The starting design was a 94-residue minibinder that sat across the helices of its target, the head completion/stabilization protein, and paired one of its strands with the target's C-terminal strand. Every structure and binding outcome described here was predicted by computation rather than measured.

Target sequence: MFSGQDFNQSVIIINNDGFWPDLNLSEFQIDRAMSPNINDRLLRDAIVSAVVEINLTLEQYKNKQVANGITSAENCGVISVEGVSSTVIIYKKAVFARAKADLIGEFVSIASRDDKIGESQKEMRATLLAESTREIRKLLGLRRCGVALI

Starting binder: MRILKIDVDIKEVDGKRVATHTIYVSSDDFTVKDIQQILDLGEDPILRRKADSVNVIIKTESGEEYSFIFYGDLILVEKNNPLAELKKQAAASN

Backbone model:
Amino acid sequence: MFSGQDFNQSVIIINNDGFWPDLNLSEFQIDRAMSPNINDRLLRDAIVSAVVEINLTLEQYKNKQVANGITSAENCGVISVEGVSSTVIIYKKAVFARAKADLIGEFVSIASRDDKIGESQKEMRATLLAESTREIRKLLGLRRCGVALI
Amino acid sequence: MRILKIDVDIKEVDGKRVATHTIYVSSDDFTVKDIQQILDLGEDPILRRKADSVNVIIKTESGEEYSFIFYGDLILVEKNNPLAELKKQAAASN
């Protein structure tokens, strides 16, 4: 079959661990407005890297849920939106934001000759990292600290 | 205030992994609200898993440095001051 019919051949699913949701490359591309010129392998590898880091960080959270009889993130959420658990939504936001941030970090070195483009990309990267961290902290139940200048 | 750049460096110091999380900002003139934006970056659970300790440093375009000091539910942001550091070292030695 001609590979130019891309639907079935270009749909890439990153299988997760059975507790956290599997991730869809096309969902990442749409939700984060990823350039169609970025190689799918680069996108996939960025998502896999983010998943590995985030899953390790959430390991105690997952183990606690499993010990309580909850075997899927879909069943963890207190709130659901259109049938999707808030826990799944938060997790996907954390993964996609970090994956995009990491890709921007790789591309900024290429664009450093144009300070305006590089500067905007560095700010977007910082925003995405902050988003990922906020979403991870939400899952961990960590409240925001107070801040004081001394 | 704008966040210009973020660097993370993890080094082994005395057998412990010490991460330095440096956040570059466009202005010396920032408020508690500006720092609150930086907190999401500074309180990174991924980094805290990878390191035994994390130093969070804010650097300005003018070269001023500020350190995060974690104190219970409060993060104190202190301008780097050689005298204050010497007093901390002396107190830890005594």
């Amino acid at each position: 079959m001609f590979s130019g019919q891309d639907f079935n051949q270009s749909v890439i699913i990153i299988n997760n661990d059975g507790f956290w949701p599997d991730l869809n490359l096309s969902e990442f591309q749409i939700d984060r407005a990823m350039s169609p010129n970025i190689n799918d392998r680069l996108l996939r590898d960025a998502i896999v890297s983010a998943v590995v880091e985030i899953n390790l960080t959430l390991e105690q959270y997952k183990n606690k849920q499993v010990a309580n009889g909850i075997t899927s993130a879909e069943n963890c959420g207190v709130i659901s939106v259109e049938g999707v658990s808030s826990t799944v939504i938060i997790y996907k936001k954390a993964v996609f934001a970090r994956a995009k941030a990491d890709l921007i970090g790789e591309f900024v070195s290429i664009a450093s000759r144009d300070d305006k483009i590089g500067e905007s990309q560095k700010e977007m990267r910082a925003t995405l990292l902050a988003e990922s961290t906020r979403e991870i902290r939400k899952l961990l139940g960590l409240r925001r600290c107070g801040v004081a200048l001394i | 205030m704008r966040i210009l750049k973020i660097d993370v460096d993890i080094k082994e110091v005395d057998g412990k992994r010490v991460a330095t999380h440096t956040i570059y900002v466009s202005s010396d003139d920032f408020t508690v609200k500006d720092i609150q934006q930086i907190l999401d970056l500074g309180e990174d659970p991924i980094l805290r898993r990878k390191a035994d300790s994390v130093n969070v440093i804010i650097k300005t375009e003018s070269g001023e440095e500020y350190s995060f000091i974690f104190y219970g539910d409060l993060i104190l942001v202190e301008k780097n001051n050689p005298l204050a550091e010497l007093k901390k070292q002396a107190a830890a030695s005594n």

The binder's fifth strand made that pairing, with backbone hydrogen bonds from I75 and V77 to target G146, A148 and I150. Its second helix set P45 against target I136, R137 and L140, and gathered I46, R49 and K50 around target E53. Binder D40 and E43 formed salt bridges with target arginines, while the binder's N-terminus lay along target E123 and A126. Each candidate was built on the best design so far, the parent, and compared with it.

The first candidate, L41A/R49S, likely formed a much looser complex than the starting design. Binder L41 had rested on target L129 and A130, while R49 had made a salt bridge to target E53, hydrogen-bonded to T57 and leaned on L56. The variant could not be placed reliably. Both shorter side chains probably fell short of their partners, but their effects could not be separated.

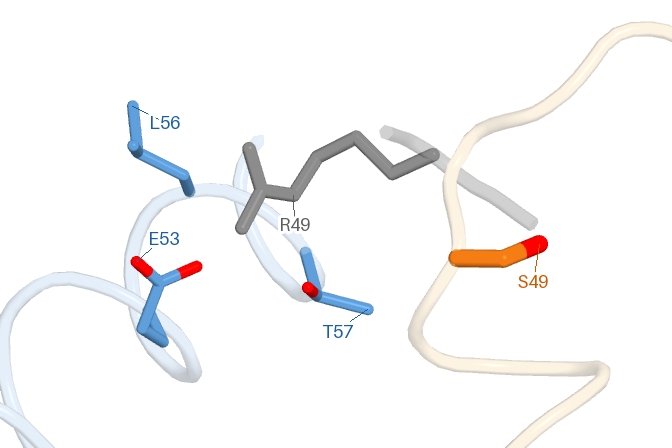
R49S overlaid on the parent's pose near target E53, L56 and T57, with the old side chain gray, the new one orange and target residues blue. Throughout, dashed lines are the polar contacts of just the one model drawn; a bond that most other predictions lack is treated as absent in the text.

I46L/E78L was predicted to be strongly unfavorable for binding. In the parent, I46 fitted among target E53, T57, R98 and I136, and E78 lay against target I150. No dependable binding mode emerged for the variant. Leucine branches differently from isoleucine and may have fitted poorly, though losing the glutamate could also have mattered.

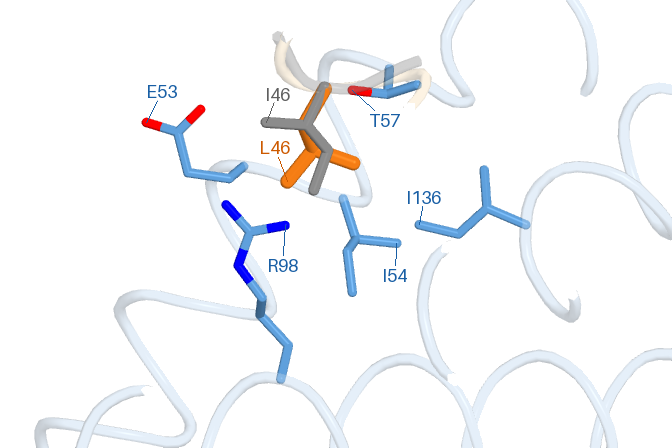
I46L among target E53, I54, T57, R98 and I136.

The Q36F variant was modelled as binding far less strongly than the parent. Binder Q36 had only grazed target R144, C145 and V147, yet this mutation alone left the binder without a settled position. A plausible reading is that a rigid aromatic ring was too bulky so close to the paired strands.

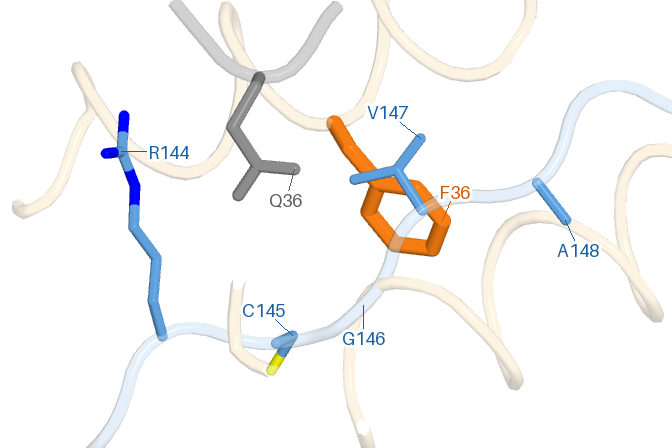
Q36F overlaid on the parent's pose, beside target R144 through A148.

The model suggested that I3N/L4W lowered affinity. Binder I3 had covered target A126, and L4 had brushed target E119, K122 and E123. The new arrangement was too uncertain to read. Asparagine may have given up a useful hydrophobic contact, or tryptophan may have crowded the charged helix surface.

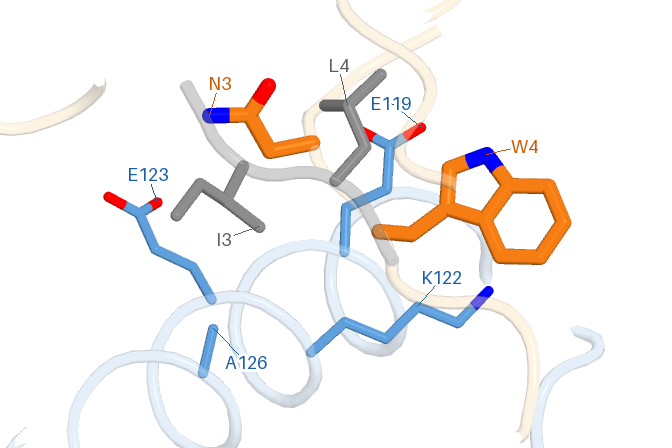
I3N and L4W with target E119, K122, E123 and A126.

With I46Y/V77Y, computed binding came out much weaker. Binder I46 had nestled between target helices, and V77 had lain against target L149 within the strand pairing. No trustworthy complex was obtained, so it is only an inference that tyrosine was too large for one site or both.

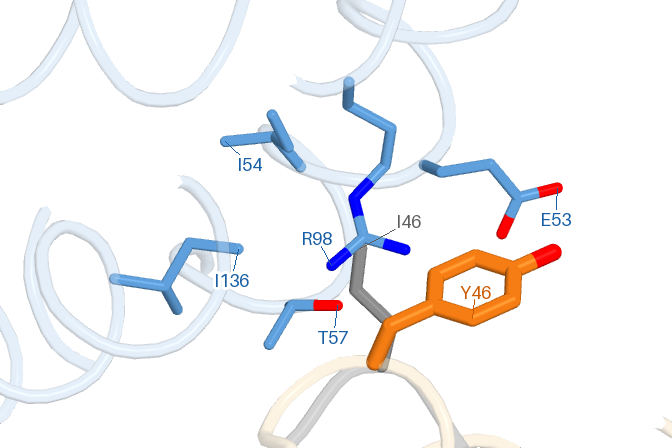
I46Y overlaid on the parent's pose, among target E53, I54, T57, R98 and I136.

The complex bearing E43D was likely tighter than the parent's. This binder loop residue kept its salt bridge and backbone hydrogen bond to target R137, though it no longer packed against that arginine. Nearby, binder D40 lost its contacts with target T133 and R134. Those losses did not explain an improvement, but aspartate may have held the same charge pair with less flexibility to give up. This candidate became the parent.

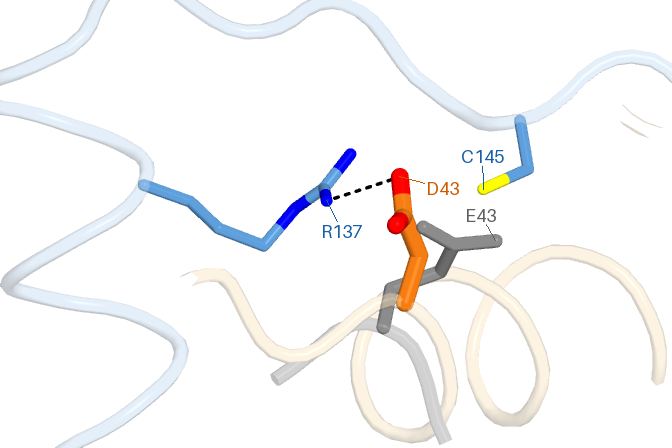
E43D with target R137 and C145.

K5D/E78D was favorable for predicted binding. Binder K5 had put a positive charge close to target K122, whereas D5 rested against that lysine and formed a salt bridge with target R125. Binder E78 had no stable contact in this parent, and D78 only skimmed target I150. Elsewhere, binder K87 met target V147, and D40 lost its bridge to target R144. Relief of charge repulsion seemed the simplest explanation, although neither mutation was tested alone. Both were carried forward.

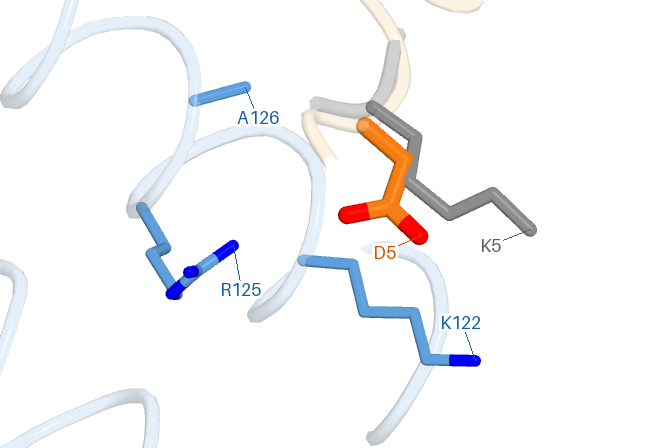
K5D with target K122, R125 and A126.

The R2Q/P45E variant was expected to bind far less strongly than its parent. Binder R2 had paired with target E123, and P45 had sat against target I136, R137 and L140. The prediction offered no convincing placement. Glutamine would remove a charge pair, while glutamate would put a charge on a largely hydrophobic patch and sacrifice proline's rigidity at the start of the helix.

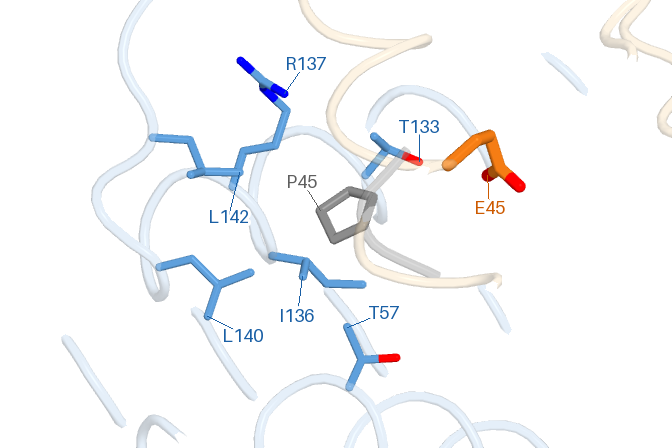
P45E overlaid on the parent's pose, near target I136, R137, L140 and L142.

According to the model, R49F/V77I left affinity much lower than before. Binder F49 made only glancing contact with target E53 and T57, where arginine had supplied a salt bridge and hydrogen bonds. Binder I77 touched target V147 but lacked valine's backbone bonds to target A148 and I150, and the whole binder shifted. With both regions disturbed, a regained bridge from binder D40 to target R144 was apparently little compensation.

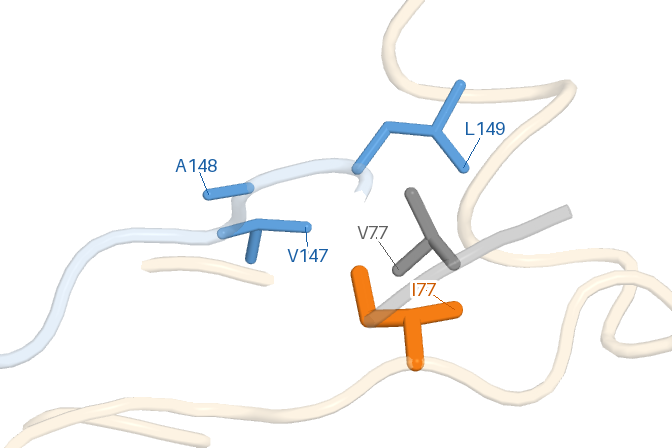
V77I beside target V147, A148 and L149.

With Q36L/N94R, predicted binding came out weaker. Binder L36 lay against target R144 much as glutamine had, while R94 lost the faint contact N94 had made with that same residue. The contacts changed too little to settle the cause. A positive charge near target R144 may have been unwelcome, or a polar side chain may have suited binder position 36 better.

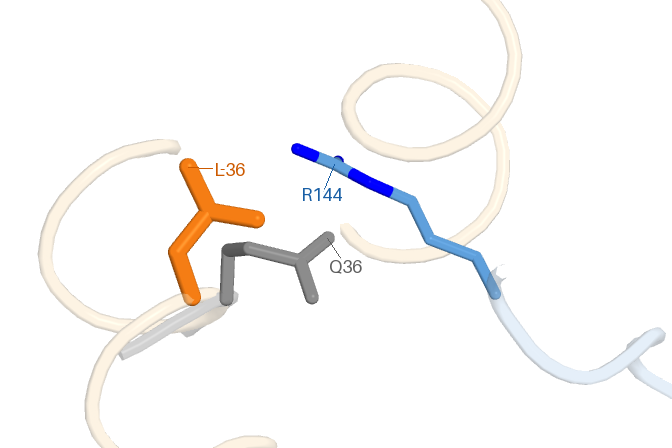
Q36L beside target R144, with the parent overlaid on the variant's pose.

I6Q/N94E likely gave a looser complex. Binder I6 had packed against target A126 and L129 and made a backbone hydrogen bond to R125, but Q6 scarcely reached any of them. Binder E94 stayed at the fringe of target R144. Binder L4 lost its backbone bond to target E123, D5 switched its salt bridge from target R125 to K122, and D40 traded its bridge to target R137 for packing on A130 and R134. This suggested that a polar residue at position 6 unsettled the binder's first strand.

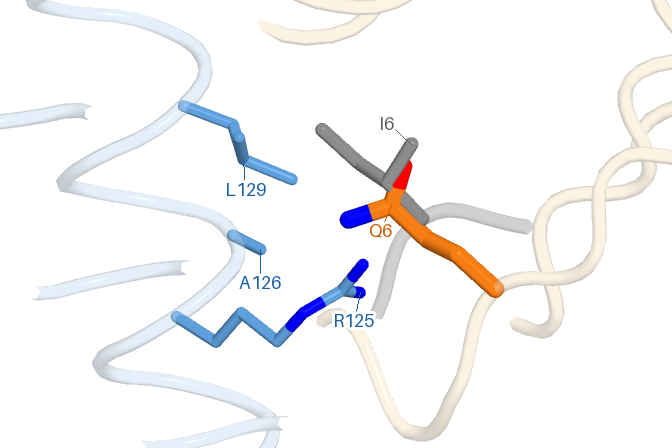
I6Q with target R125, A126 and L129.

I6L/R49F was computed to be unfavorable for binding. Binder L6 still covered target A126 and L129 but lost the backbone bond to R125. Binder F49 kept contact with target L56 while giving up arginine's polar interactions with target E53 and T57. Hydrophobic contact alone seemed insufficient, though the cost could not be divided between the sites.

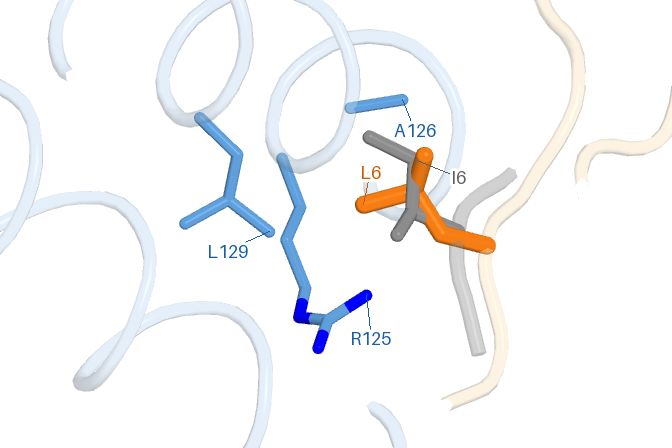
I6L with target R125, A126 and L129.

The L76I/A91M variant was predicted to bind about as strongly as the parent. Binder I76 touched target I150 just as leucine had. M91, in the binder's third helix, reached target R144 through V147, where alanine had made no lasting contact, and binder K79 picked up target I150. The extra contact brought no evident benefit, and the parent was retained.

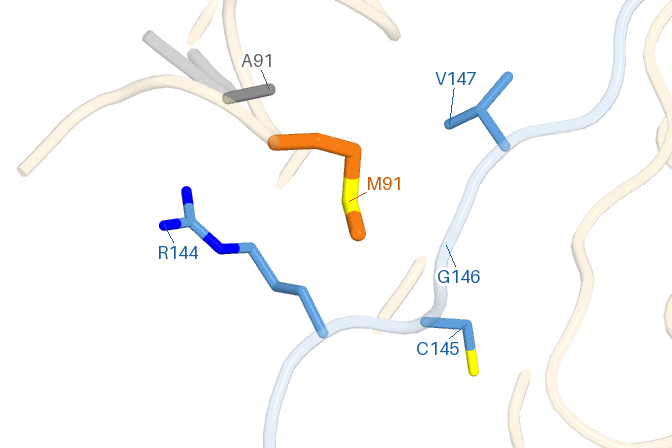
A91M with target R144, C145, G146 and V147.

The model indicated that R2L/I6V reduced affinity. Binder L2 hardly met target E123, which arginine had held in a salt bridge. The smaller V6 kept the backbone bond to target R125 and the contact with A126 but no longer reached L129. Binder L41 and D44 exchanged target T133 for L129 and R98 respectively, and D40 lost its bridge to target R137. Either the missing charge or the shorter side chain could have been responsible.

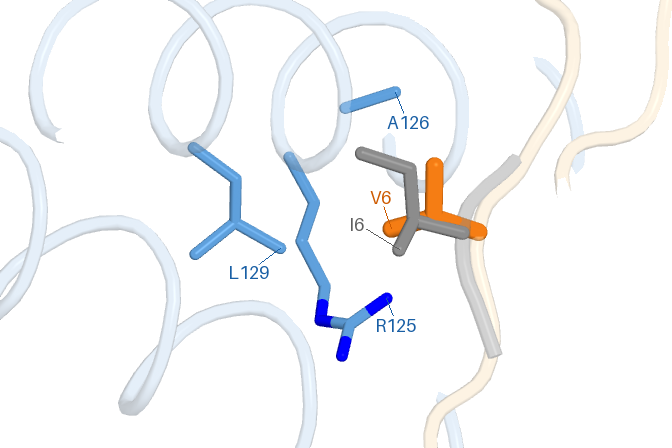
I6V with target R125, A126 and L129.

With D73E, modelled binding came out about equal to the parent's. The backbone hydrogen bond from binder D73 to target G146 faded to a light touch, and binder K87 left target V147. These contacts appeared dispensable, but the mutation offered no advantage and was not kept.

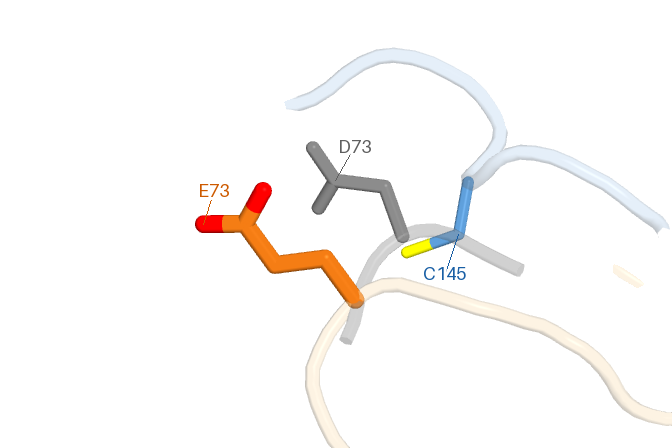
D73E near target C145.

The complex bearing I46H/K87I was likely much tighter than the parent's. Binder I46 had contacted target T57, R98 and I136, whereas H46 settled against target E53, I54 and T57 and hydrogen-bonded to T57. Binder I87 only brushed target V147, on which lysine had rested. Binder D40 regained target R144, P45 reached target L142 and V77 met target L149, while contacts from L41 and D44 to target T133 and from L76 to target I150 disappeared. Histidine can both pack and hydrogen-bond, which plausibly suited this partly polar site, but its share was not isolated. Both mutations entered the new parent.

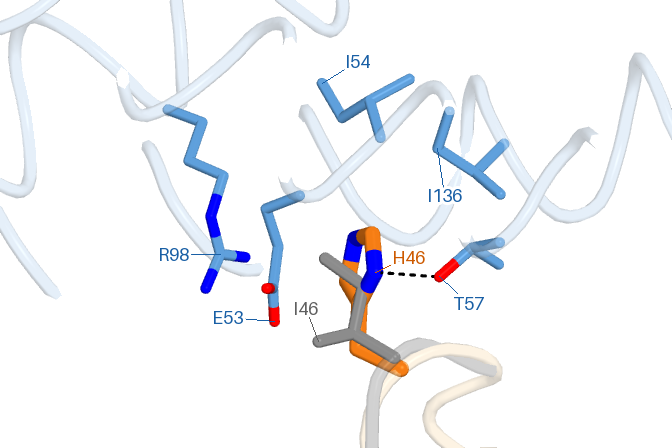
I46H among target E53, I54, T57, R98 and I136.

K79E was neutral for predicted binding and was not adopted. Lysine and glutamate made the same backbone hydrogen bond from this binder loop to target I150. An interaction through the main chain would explain why reversing the charge mattered so little.

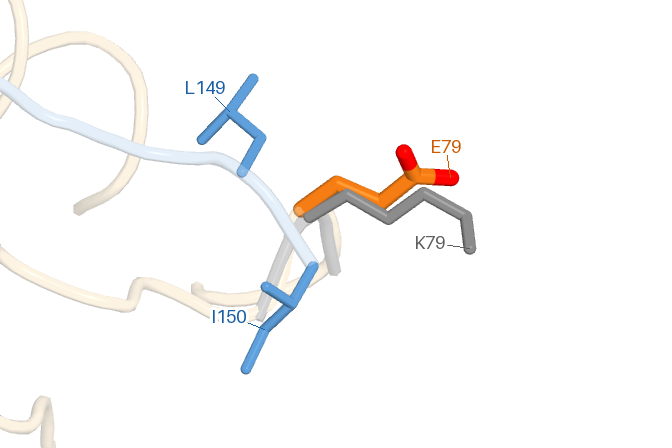
K79E beside target L149 and I150.

The D5Q/N94Q variant was expected to bind about as well as the parent, which stayed in place. Binder Q5 still lay against target K122 but lost the salt bridge to R125. Binder Q94 replaced a hydrogen bond to target R144 with slight contact there and at R143, and L4 gained packing on target E123. This hinted that avoiding a positive charge at binder position 5 mattered more than having a negative one.

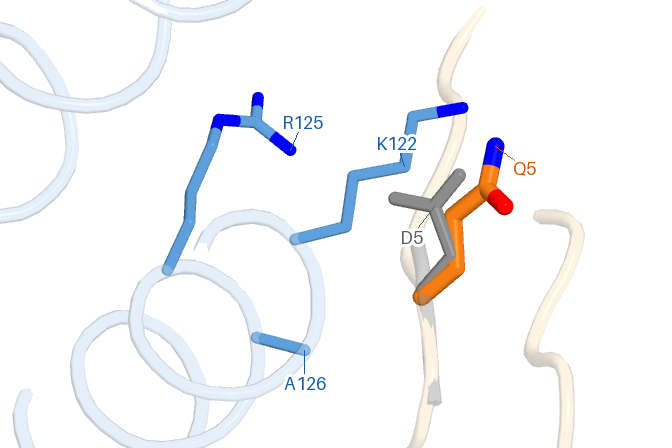
D5Q with target K122, R125 and A126.

The best design overall was therefore the I46H/K87I candidate, which carried K5D/E43D/I46H/E78D/K87I relative to the start. It was predicted to bind far better than the starting design, with a confidently modelled interface.

Final binder: MRILDIDVDIKEVDGKRVATHTIYVSSDDFTVKDIQQILDLGDDPHLRRKADSVNVIIKTESGEEYSFIFYGDLILVDKNNPLAELIKQAAASN

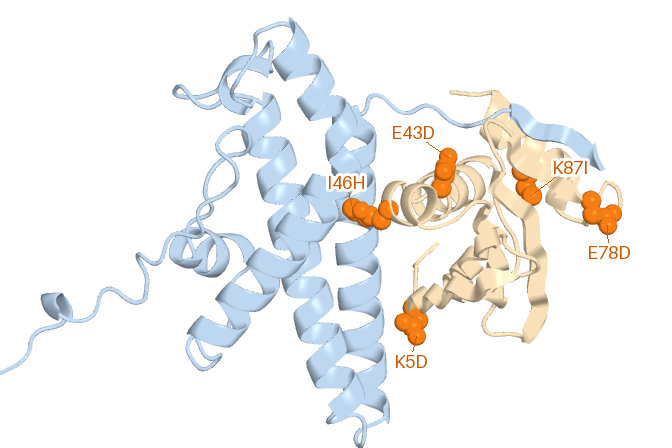
The whole final complex, with the target pale blue, the binder pale orange and side chains that differ from the start as orange spheres.

Taken together, the predictions favored a binder that kept the backbone of I75, V77 and K79 paired with the target's C-terminal strand and offered polar partners to target E53 and T57. In the best design those partners were H46, R49 and K50, with P45 covering the neighboring hydrophobic patch. Acidic binder residues at 40 and 43 faced target R137 and R144, and aspartate was preferred to glutamate at 43. At the binder's N-terminus, the favored pattern was arginine at 2 for target E123, isoleucine at 3 and 6 for target A126 and L129, and an acidic or neutral polar residue at 5.

The predictions argued against phenylalanine at binder position 36 and, less directly because the mutations came in pairs, against lysine at 5, leucine or tyrosine at 46, larger side chains at 77, and replacing I6, P45 or R49. Binder positions 73, 76, 79 and 91 tolerated the changes tried without a predicted gain. Matching the target's charges and hydrogen-bonding groups while preserving the strand pairing appeared to count for more than adding contact surface.